Biochemist: The target is a clan AA aspartic protease from Armatimonas sp., possibly just one domain of it. Its sequence is: MRISGSVSALSAEVTLSLVLSAGNRRDVAFVVDTGFLGALALPEADLERLGWRVFGQTEATLADGSSCTTLVYEARVAWGEGVLRVAALAMGDRPLLGTALLEECHLGIDFTEGGTVQITPLTR

The starting binder is a nanobody, numbered sequentially along its chain: QVQLVESGGGLVQAGGSLRLSCAASGFTRRISFVYWYRQAPGKEREWVAAIDALYGVTEYADSVKGRFTISRDNAKNTVYLQMNSLKPEDTAVYYCYVLNFGGYWGQGTQVTVSA

The predicted pose of the binder on its target:
Amino acid sequence: MRISGSVSALSAEVTLSLVLSAGNRRDVAFVVDTGFLGALALPEADLERLGWRVFGQTEATLADGSSCTTLVYEARVAWGEGVLRVAALAMGDRPLLGTALLEECHLGIDFTEGGTVQITPLTR
Amino acid sequence: QVQLVESGGGLVQAGGSLRLSCAASGFTRRISFVYWYRQAPGKEREWVAAIDALYGVTEYADSVKGRFTISRDNAKNTVYLQMNSLKPEDTAVYYCYVLNFGGYWGQGTQVTVSA
């Protein structure tokens, strides 16, 4: 399994293949965010167009100390040889990939314009 | 080899309690969603409760709200269904269903509630 992308304006991005509810696939660029401890976060408007089921809701604490209710979706993402089901939070203004998906992976980033971003399994 | 093992079923009088367990093993990644279903004789399998393993968000069928509680123990890779105030209508084989790279069913555990 290898997930790839590039750096643009110091933002490390990778492309994930999302599997929509209709069964077709859509490539979406995700910002790799090692400070986000979840799996995926996407803007709510984007999630509404993907057709995934809303699983429920959770509370998130914002930077100013306030809280908000965030929807949790049953996401489908191509991962290695299969389609992985993961929780996606409906939040933010661009797609984020968090550390819950990076578990047992190596993340390599060359921080220069057009530099390589790669996510590969840890070999142990 | 992926394995799901349900346990904790049995015979109980109406008004009683049981706790079901679903122990998961053999998965290569953290499981994402766990569901409990049940099937009474001659009926279709029906959904009972669900939990998201990452955030702990829970969801229940109307027929069990307030009586059943789903929970998880990630250290043991186990999901529980606490069933209180049991009714004869809860009599069924209970199945755990796990979503990860696909759906996986357990073999089921019998719950029988006598009047």
């Amino acid at each position: 399994m290898r997930i790839s992308g590039s750096v643009s304006a110091l933002s490390a991005e990778v492309t994930l293949s999302l599997v929509l509810s209709a069964g077709n696939r859509r490539d979406v660029a995700f910002v790799v965010d090692t400070g986000f401890l979840g799996a995926l976060a996407l803007p709510e408007a984007d999630l509404e167009r993907l057709g995934w089921r809303v699983f429920g809701q959770t509370e998130a604490t914002l930077a100013d100390g306030s809280s908000c209710t965030t929807l949790v979706y049953e996401a489908r993402v191509a991962w290695g040889e299969g389609v992985l089901r993961v929780a996606a939070l409906a939040m933010g203004d661009r797609p984020l990939l968090g550390t819950a998906l990076l578990e047992e992976c190596h993340l390599g980033i060359d921080f220069t314009e057009g530099g390589t971003v790669q996510i590969t399994p840890l070999t142990r | 080899q992926v394995q799901l093992v349900e346990s904790g079923g049995g015979l109980v009088q109406a008004g009683g309690s049981l706790r079901l367990s679903c122990a998961a093993s053999g998965f290569t990644r953290r499981i994402s969603f766990v569901y409990w279903y049940r099937q009474a004789p001659g009926k279709e399998r029906e959904w009972v409760a669900a939990i998201d393993a990452l955030y702990g968000v829970t969801e229940y069928a109307d027929s069990v709200k307030g009586r059943f509680t789903i929970s998880r123990d990630n250290a043991k890779n186990t999901v529980y269904l606490q069933m209180n105030s049991l009714k004869p209508e809860d009599t069924a084989v209970y199945y755990c269903y796990v979503l990860n790279f696909g759906g996986y069913w357990g073999q089921g555990t019998q719950v029988t509630v006598s009047a």

Where does it sit?

Structural biologist: On strands bearing the target's Phe55, Glu74, Trp79 and Leu84 to Ala87, and on a helical stretch at Ala100 and Leu101. All structures and changes in binding here are computed, not measured. Substitutions are always in the binder, and the contacts I give for them are target residues.

Biochemist: Take S32N in CDR1, where serine hydrogen-bonds to the target's Arg85 backbone.

Structural biologist: Predicted affinity is about unchanged, so serine stays. Asparagine keeps the bond and adds contact with Arg85 and Val86, to no evident benefit.

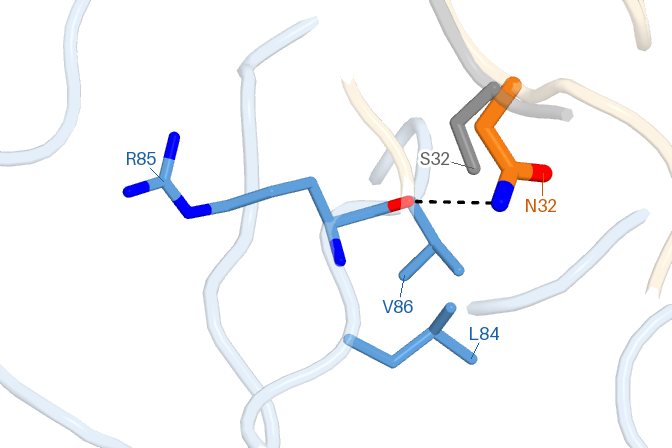
S32N near the target's Leu84, Arg85 and Val86, with the old side chain gray, the new one orange and target residues blue. The close-ups each come from a single predicted structure, whose polar contacts are dashed; the discussion ignores those that don't recur across predictions.

Biochemist: What about R29I, F33A and A50Y? Arg29 touches the target's Trp79 and Leu84 and bonds to the Ala100 and Leu101 backbone. Phe33 lies against Phe55, Glu74 and Arg85 to Ala87, and Ala50 meets Phe55.

Structural biologist: The design ranks far worse, with no reliable placement. Removing a central ring or crowding Phe55 could each be responsible.

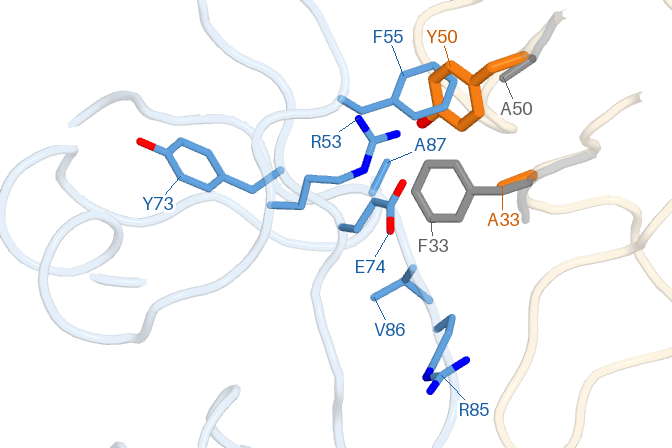
F33A and A50Y, overlaid on the earlier pose, near the target's Phe55, Glu74 and Arg85.

Biochemist: And R29K, Y35F and V57S? Besides Arg29's contacts, Tyr35 touches the target's Phe55 and hydrogen-bonds to Glu74, while Val57 covers Phe55 through Thr58.

Structural biologist: Predicted affinity decreases sharply, and the pose changes. Lys29 meets Glu103, Phe35 touches Phe55 and Val72, and Ser57 only grazes the target. Losing the tyrosine hydroxyl and valine's nonpolar surface may both matter.

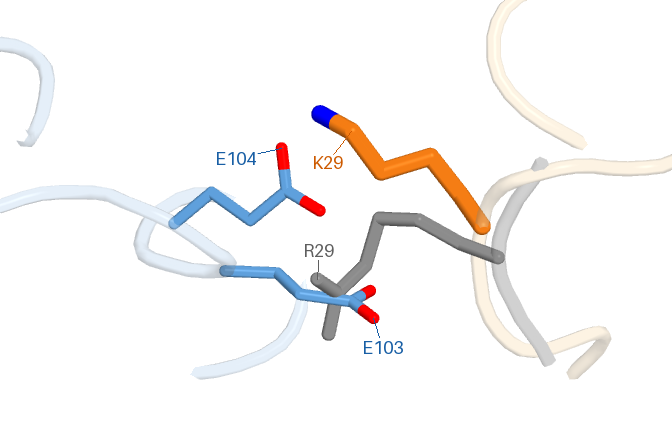
R29K near the target's Glu103 and Glu104, with the old binder overlaid on the new pose.

Biochemist: Suppose R29N comes with R30Y, replacing the arginine that forms a salt bridge with the target's Glu103.

Structural biologist: That is inferior by the score. Asn29 just brushes Trp79, and Tyr30 rests on Leu101. The pair gives up backbone bonds and a charge pairing, which probably outweighs small gains elsewhere.

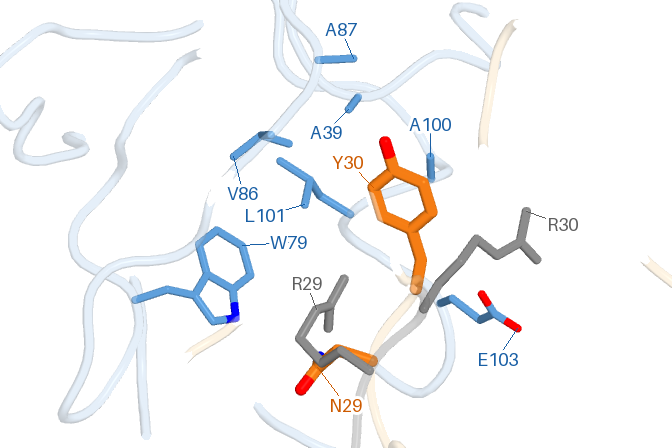
R29N and R30Y near the target's Trp79, Leu101 and Glu103.

Biochemist: How about Y35A with N100K? Tyr35 holds the target's Glu74, and Asn100 in CDR3 pairs backbone to backbone with Arg85.

Structural biologist: It ranks far worse, and no dependable pose emerges. Alanine cannot reach Glu74, and lysine brings positive charge near Arg85, but their effects aren't separated here.

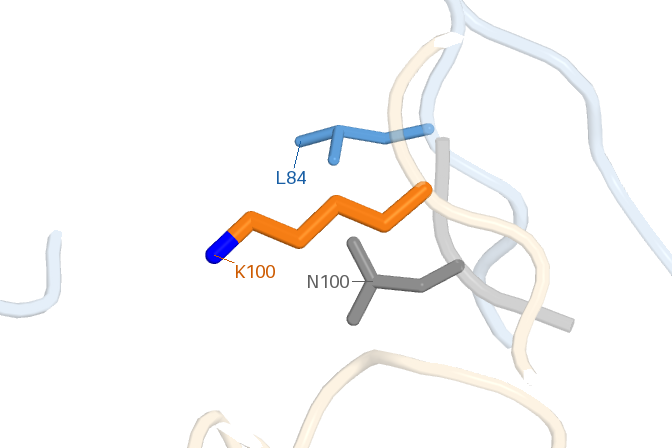
N100K near the target's Leu84.

Biochemist: Then Y35W alone, a larger ring against the target's Phe55 and Glu74?

Structural biologist: It is predicted to destabilize the complex greatly. Tryptophan hardly reaches Glu74, and the binder's Arg29 and Asn100 each lose a backbone bond. Tyrosine's shape and hydroxyl seem to matter more than aromaticity alone.

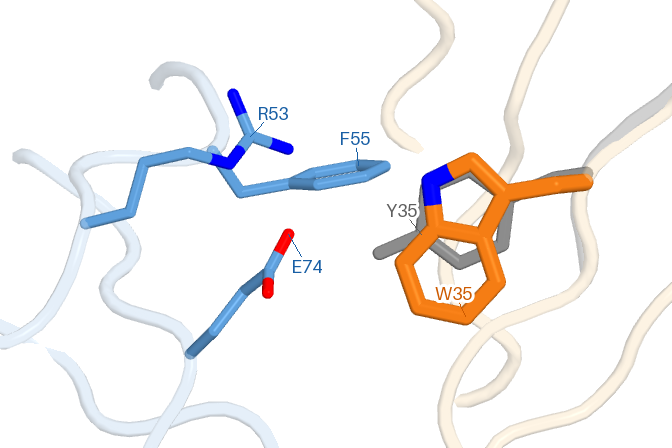
Y35W near the target's Arg53, Phe55 and Glu74.

Biochemist: What does V57Q do in CDR2, where valine covers the target's Phe55 through Thr58?

Structural biologist: Predicted affinity decreases steeply. Glutamine bonds to the backbone of the target's Gln57 but leaves Gly56 and Thr58, and CDR3 loses contacts too. A branched, nonpolar side chain probably fits this surface more snugly.

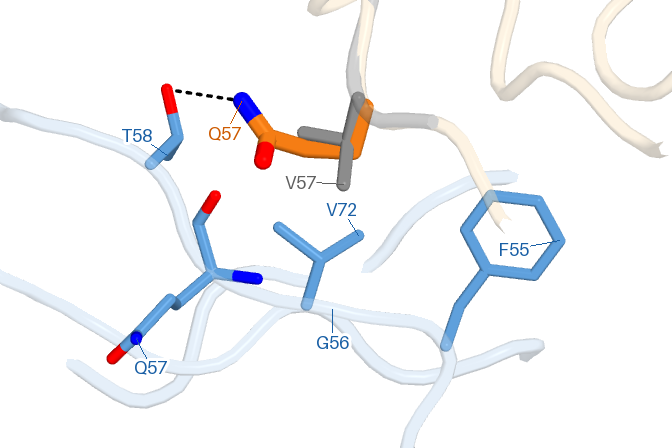
V57Q beside the target's Phe55 to Thr58 and Val72.

Biochemist: Nearby, Glu59 only skims the target's Phe55. What happens with E59I?

Structural biologist: Predicted affinity increases, making this the best design so far. Isoleucine settles against Phe55, and a hydrocarbon plausibly suits that ring better than a carboxylate does.

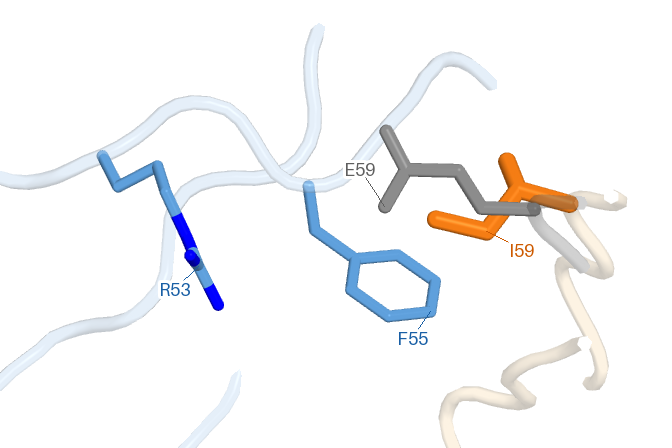
E59I near the target's Arg53 and Phe55.

Biochemist: With Ile59 in place, consider F33L, L54Y and Y55V. Phe33 spans the target's Phe55, Glu74, Val86 and Ala87. Leu54 meets Gly38, Ala39 and Ala100, and Tyr55 meets Gly38, Ala87 and Leu89.

Structural biologist: The design ranks worse. Tyr54 gains a hydrogen bond to Glu103, but Leu33 loses Ala87 and Val55 scarcely reaches Gly38. Shrinking both rings likely costs more than the bond repays.

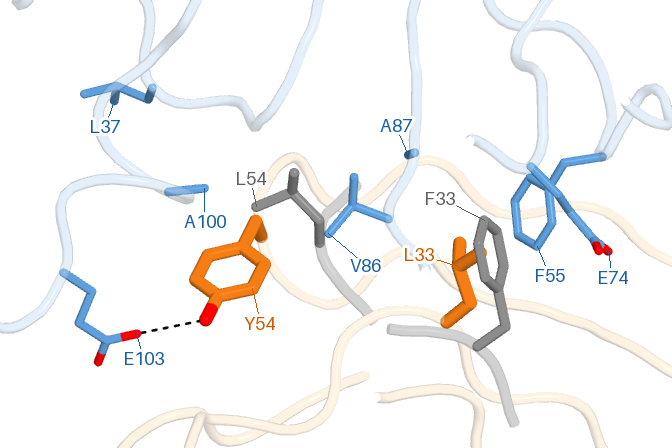
F33L and L54Y near the target's Phe55, Val86, Ala100 and Glu103.

Biochemist: And F101N? That CDR3 ring lies against the target's Trp79, Gly82, Val83 and Leu84.

Structural biologist: It is inferior by the score. Asparagine makes only glancing contact with Val83 and Leu84, so nonpolar packing is apparently lost without compensation.

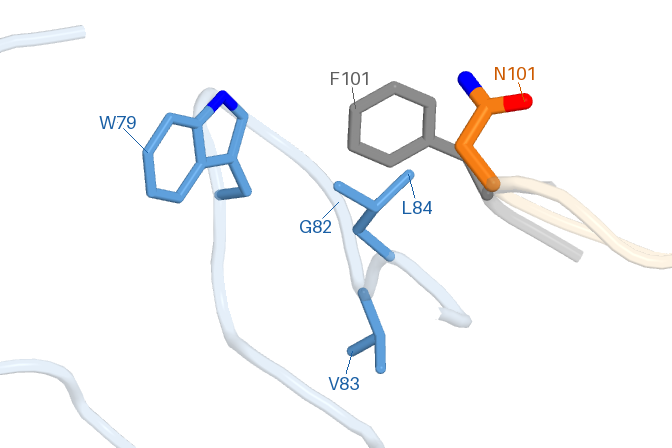
F101N near the target's Trp79 and Gly82 to Leu84.

Biochemist: What of R29T? Arg29 now touches the target's Leu84 and Leu101 and bonds to the Ala100 and Leu101 backbone.

Structural biologist: The ranking is about level, and it isn't kept. Threonine makes no lasting contact, but the binder's Ile31 reaches Leu84 and Tyr55 bonds to the Ala39 backbone. Such adjustments may make Arg29 dispensable.

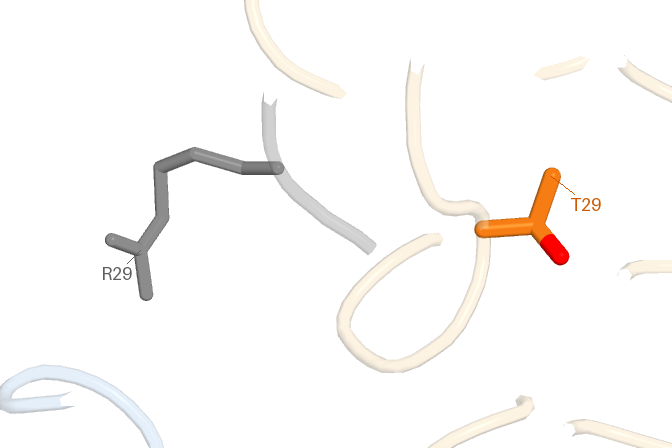
R29T, with the old binder overlaid on the new pose and no target residue close enough to draw.

Biochemist: Now R29Q with V57I, changing that arginine and the valine over the target's Phe55 through Thr58?

Structural biologist: Predicted affinity decreases greatly. Gln29 touches Trp79 and Leu84 without backbone bonds, Ile57 meets Phe55, Thr58 and Val72, and the binder's Ser32 loses its bond to Arg85. These contacts don't explain so large a drop.

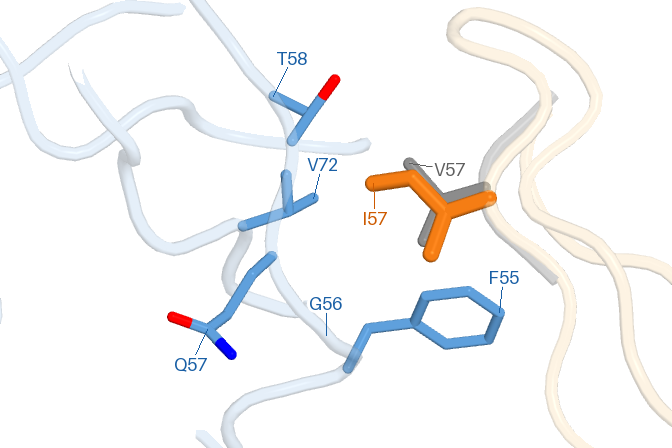
V57I near the target's Phe55 to Thr58 and Val72.

Biochemist: What if V57I comes with L99P and F101N? Val57 covers that same stretch, Leu99 touches the target's Arg85, and Phe101 lies by Trp79 and Gly82 to Leu84.

Structural biologist: This ranks better, and all three carry forward. Ile57 reaches Val72, Pro99 keeps Arg85, and Asn101 now hydrogen-bonds to the Val83 backbone, although the binder's Asn100 loses its backbone pairing with Arg85. Proline may shape CDR3 to suit asparagine, which was unfavorable alone, but no single substitution can take the credit.

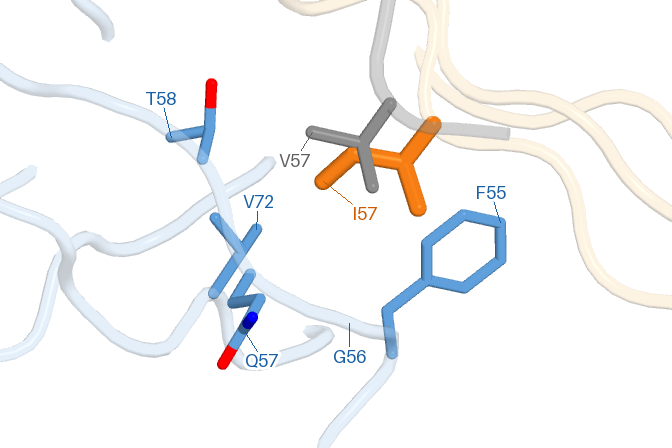
V57I beside the target's Phe55, Gly56, Gln57 and Val72.

Biochemist: From there, how do L54V, Y55F and N100Y fare? Leu54 touches the target's Gly38 and Ala100, and Tyr55 touches Thr58, Val72, Ala87 and Leu89. Asn100 still has a hydrogen bond to the Arg85 backbone.

Structural biologist: They rank far worse, leaving the pose uncertain. A shorter side chain, a missing hydroxyl and a bulky ring replacing an amide are all possible causes.

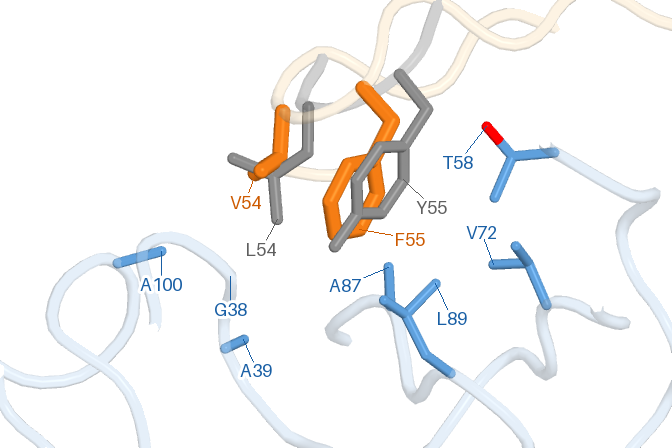
Y55F and L54V near the target's Gly38, Val72, Leu89 and Ala100.

Biochemist: And R29A with S32M? Arg29 contacts the target's Trp79, Leu84 and Leu101 and bonds to the Leu101 and Glu103 backbone. Ser32 bonds to the Arg85 backbone.

Structural biologist: The pair is predicted to stabilize the complex, giving the best design so far. Met32 reaches Ala39, Val86, Ala100 and Leu101. Ala29 touches Glu103, while the binder's Arg30 takes over Trp79 and Leu84. Methionine probably fills a nonpolar hollow as alanine makes room for Arg30, though neither substitution is isolated.

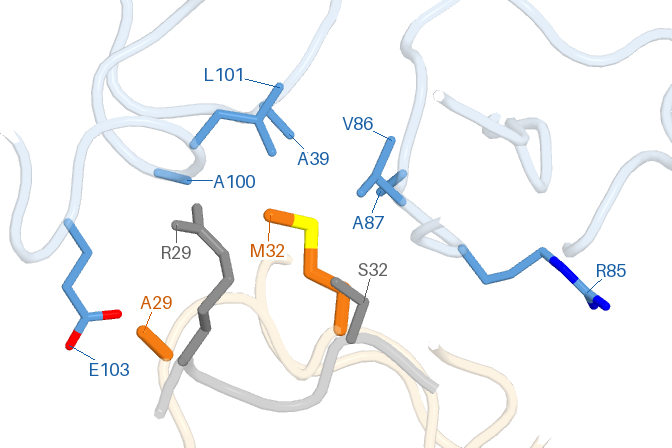
R29A and S32M near the target's Ala39, Val86, Leu101 and Glu103.

Biochemist: In that design, Phe27 rests on the target's Glu104. What does F27L do?

Structural biologist: Predicted affinity holds roughly steady, so phenylalanine stays. Leucine only brushes Arg124, suggesting that this peripheral contact contributes little.

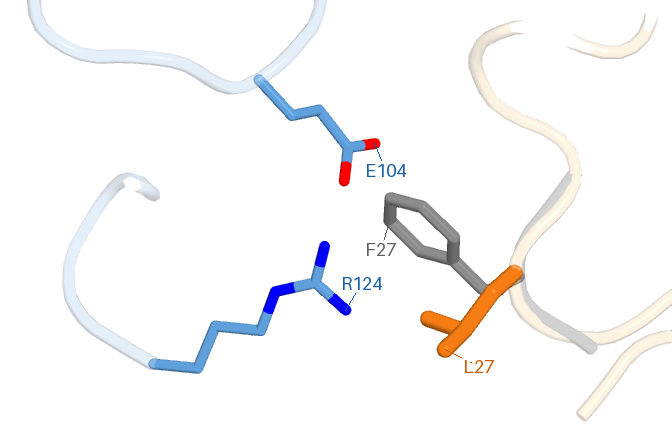
F27L near the target's Glu104 and Arg124.

Biochemist: How about N100K by itself? Asn100 touches the target's Leu84 and bonds to the Arg85 backbone.

Structural biologist: It is far inferior by the score. Lysine keeps Leu84 but loses the bond, and the binder's Arg30 loses its bond to Leu101. The short, neutral amide probably suits this strand better than a long, charged side chain.

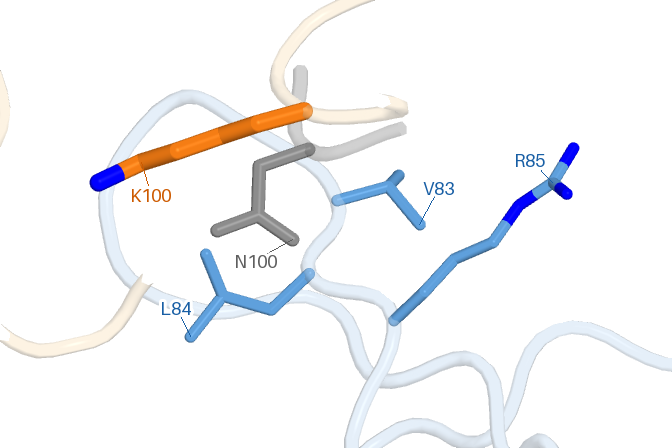
N100K near the target's Val83, Leu84 and Arg85.

Biochemist: Take R30G, Y35F and L54K. Arg30 lies on the target's Trp79, Leu84 and Leu101 and bonds to the Leu101 and Glu103 backbone. Tyr35 bonds to Glu74, and Leu54 touches Gly38, Ala39 and Ala100.

Structural biologist: The design ranks far worse and cannot be placed with confidence. It strips out two likely anchors and puts a charge by a nonpolar patch, any of which might be enough.

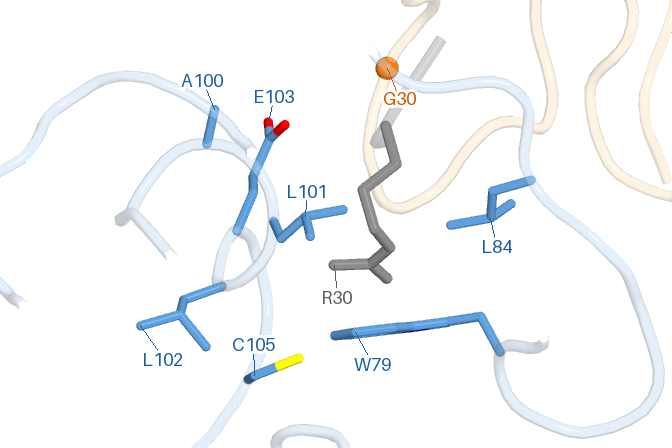
R30G, overlaid on the earlier pose, near the target's Trp79, Leu84, Leu101 and Glu103.

Biochemist: And F33Y, adding a hydroxyl to the ring among the target's Phe55, Glu74 and Arg85 to Ala87?

Structural biologist: Predicted affinity decreases drastically, with no trustworthy pose. The ring is closely surrounded, so there may be neither room nor a bonding partner for the hydroxyl.

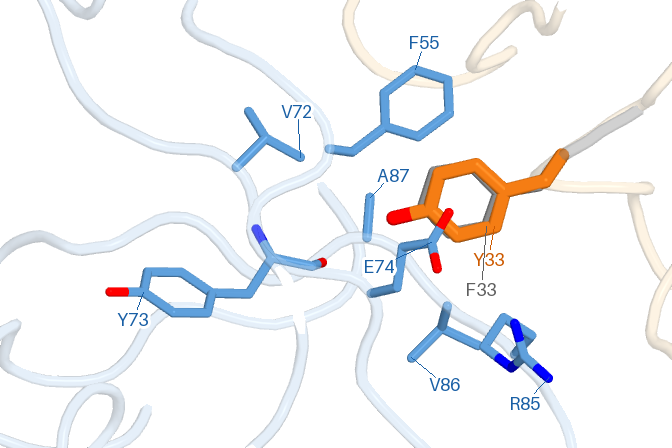
F33Y, overlaid on the earlier pose, near the target's Phe55, Val72, Glu74 and Ala87.

Biochemist: Which design is best overall?

Structural biologist: The one combining R29A, S32M, V57I, E59I, L99P and F101N. It ranks far better than the start, with a confidently predicted interface: QVQLVESGGGLVQAGGSLRLSCAASGFTARIMFVYWYRQAPGKEREWVAAIDALYGITIYADSVKGRFTISRDNAKNTVYLQMNSLKPEDTAVYYCYVPNNGGYWGQGTQVTVSA

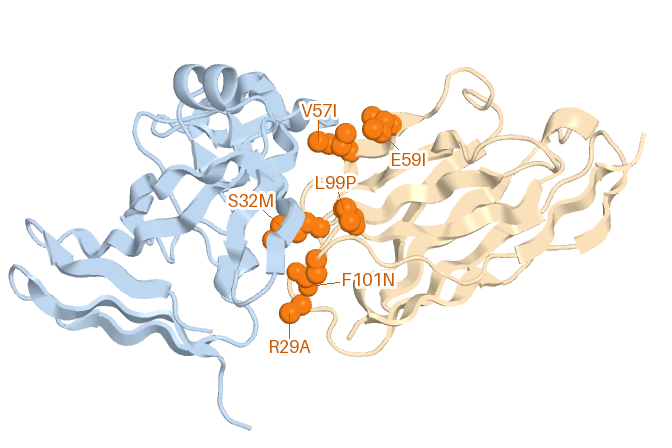
The whole final complex, with the target pale blue, the binder pale orange and side chains that differ from the start as orange spheres.

Biochemist: So what does this target want from a binder?

Structural biologist: The predictions favor nonpolar cover for the target's Phe55, from the binder's Phe33, Ile57 and Ile59, with Tyr35 hydrogen-bonding to the target's Glu74. In CDR1 they favor Met32 in the hollow by the target's Val86 and Leu101, together with a small Ala29 and an Arg30 that bonds to the target's backbone. In CDR3 they favor Asn100 and Asn101 bonding along the target's Val83 to Arg85 strand, though Asn101 is favored only in company with Pro99 and Ile57.

They disfavor tyrosine at binder position 33, tryptophan at 35, glutamine at 57 and lysine at 100. Designs that replace Leu54 or Tyr55 also rank worse, but always carry other changes. Position 27 appears more forgiving, and an added hydrogen bond is no sure gain when it comes at the expense of packing.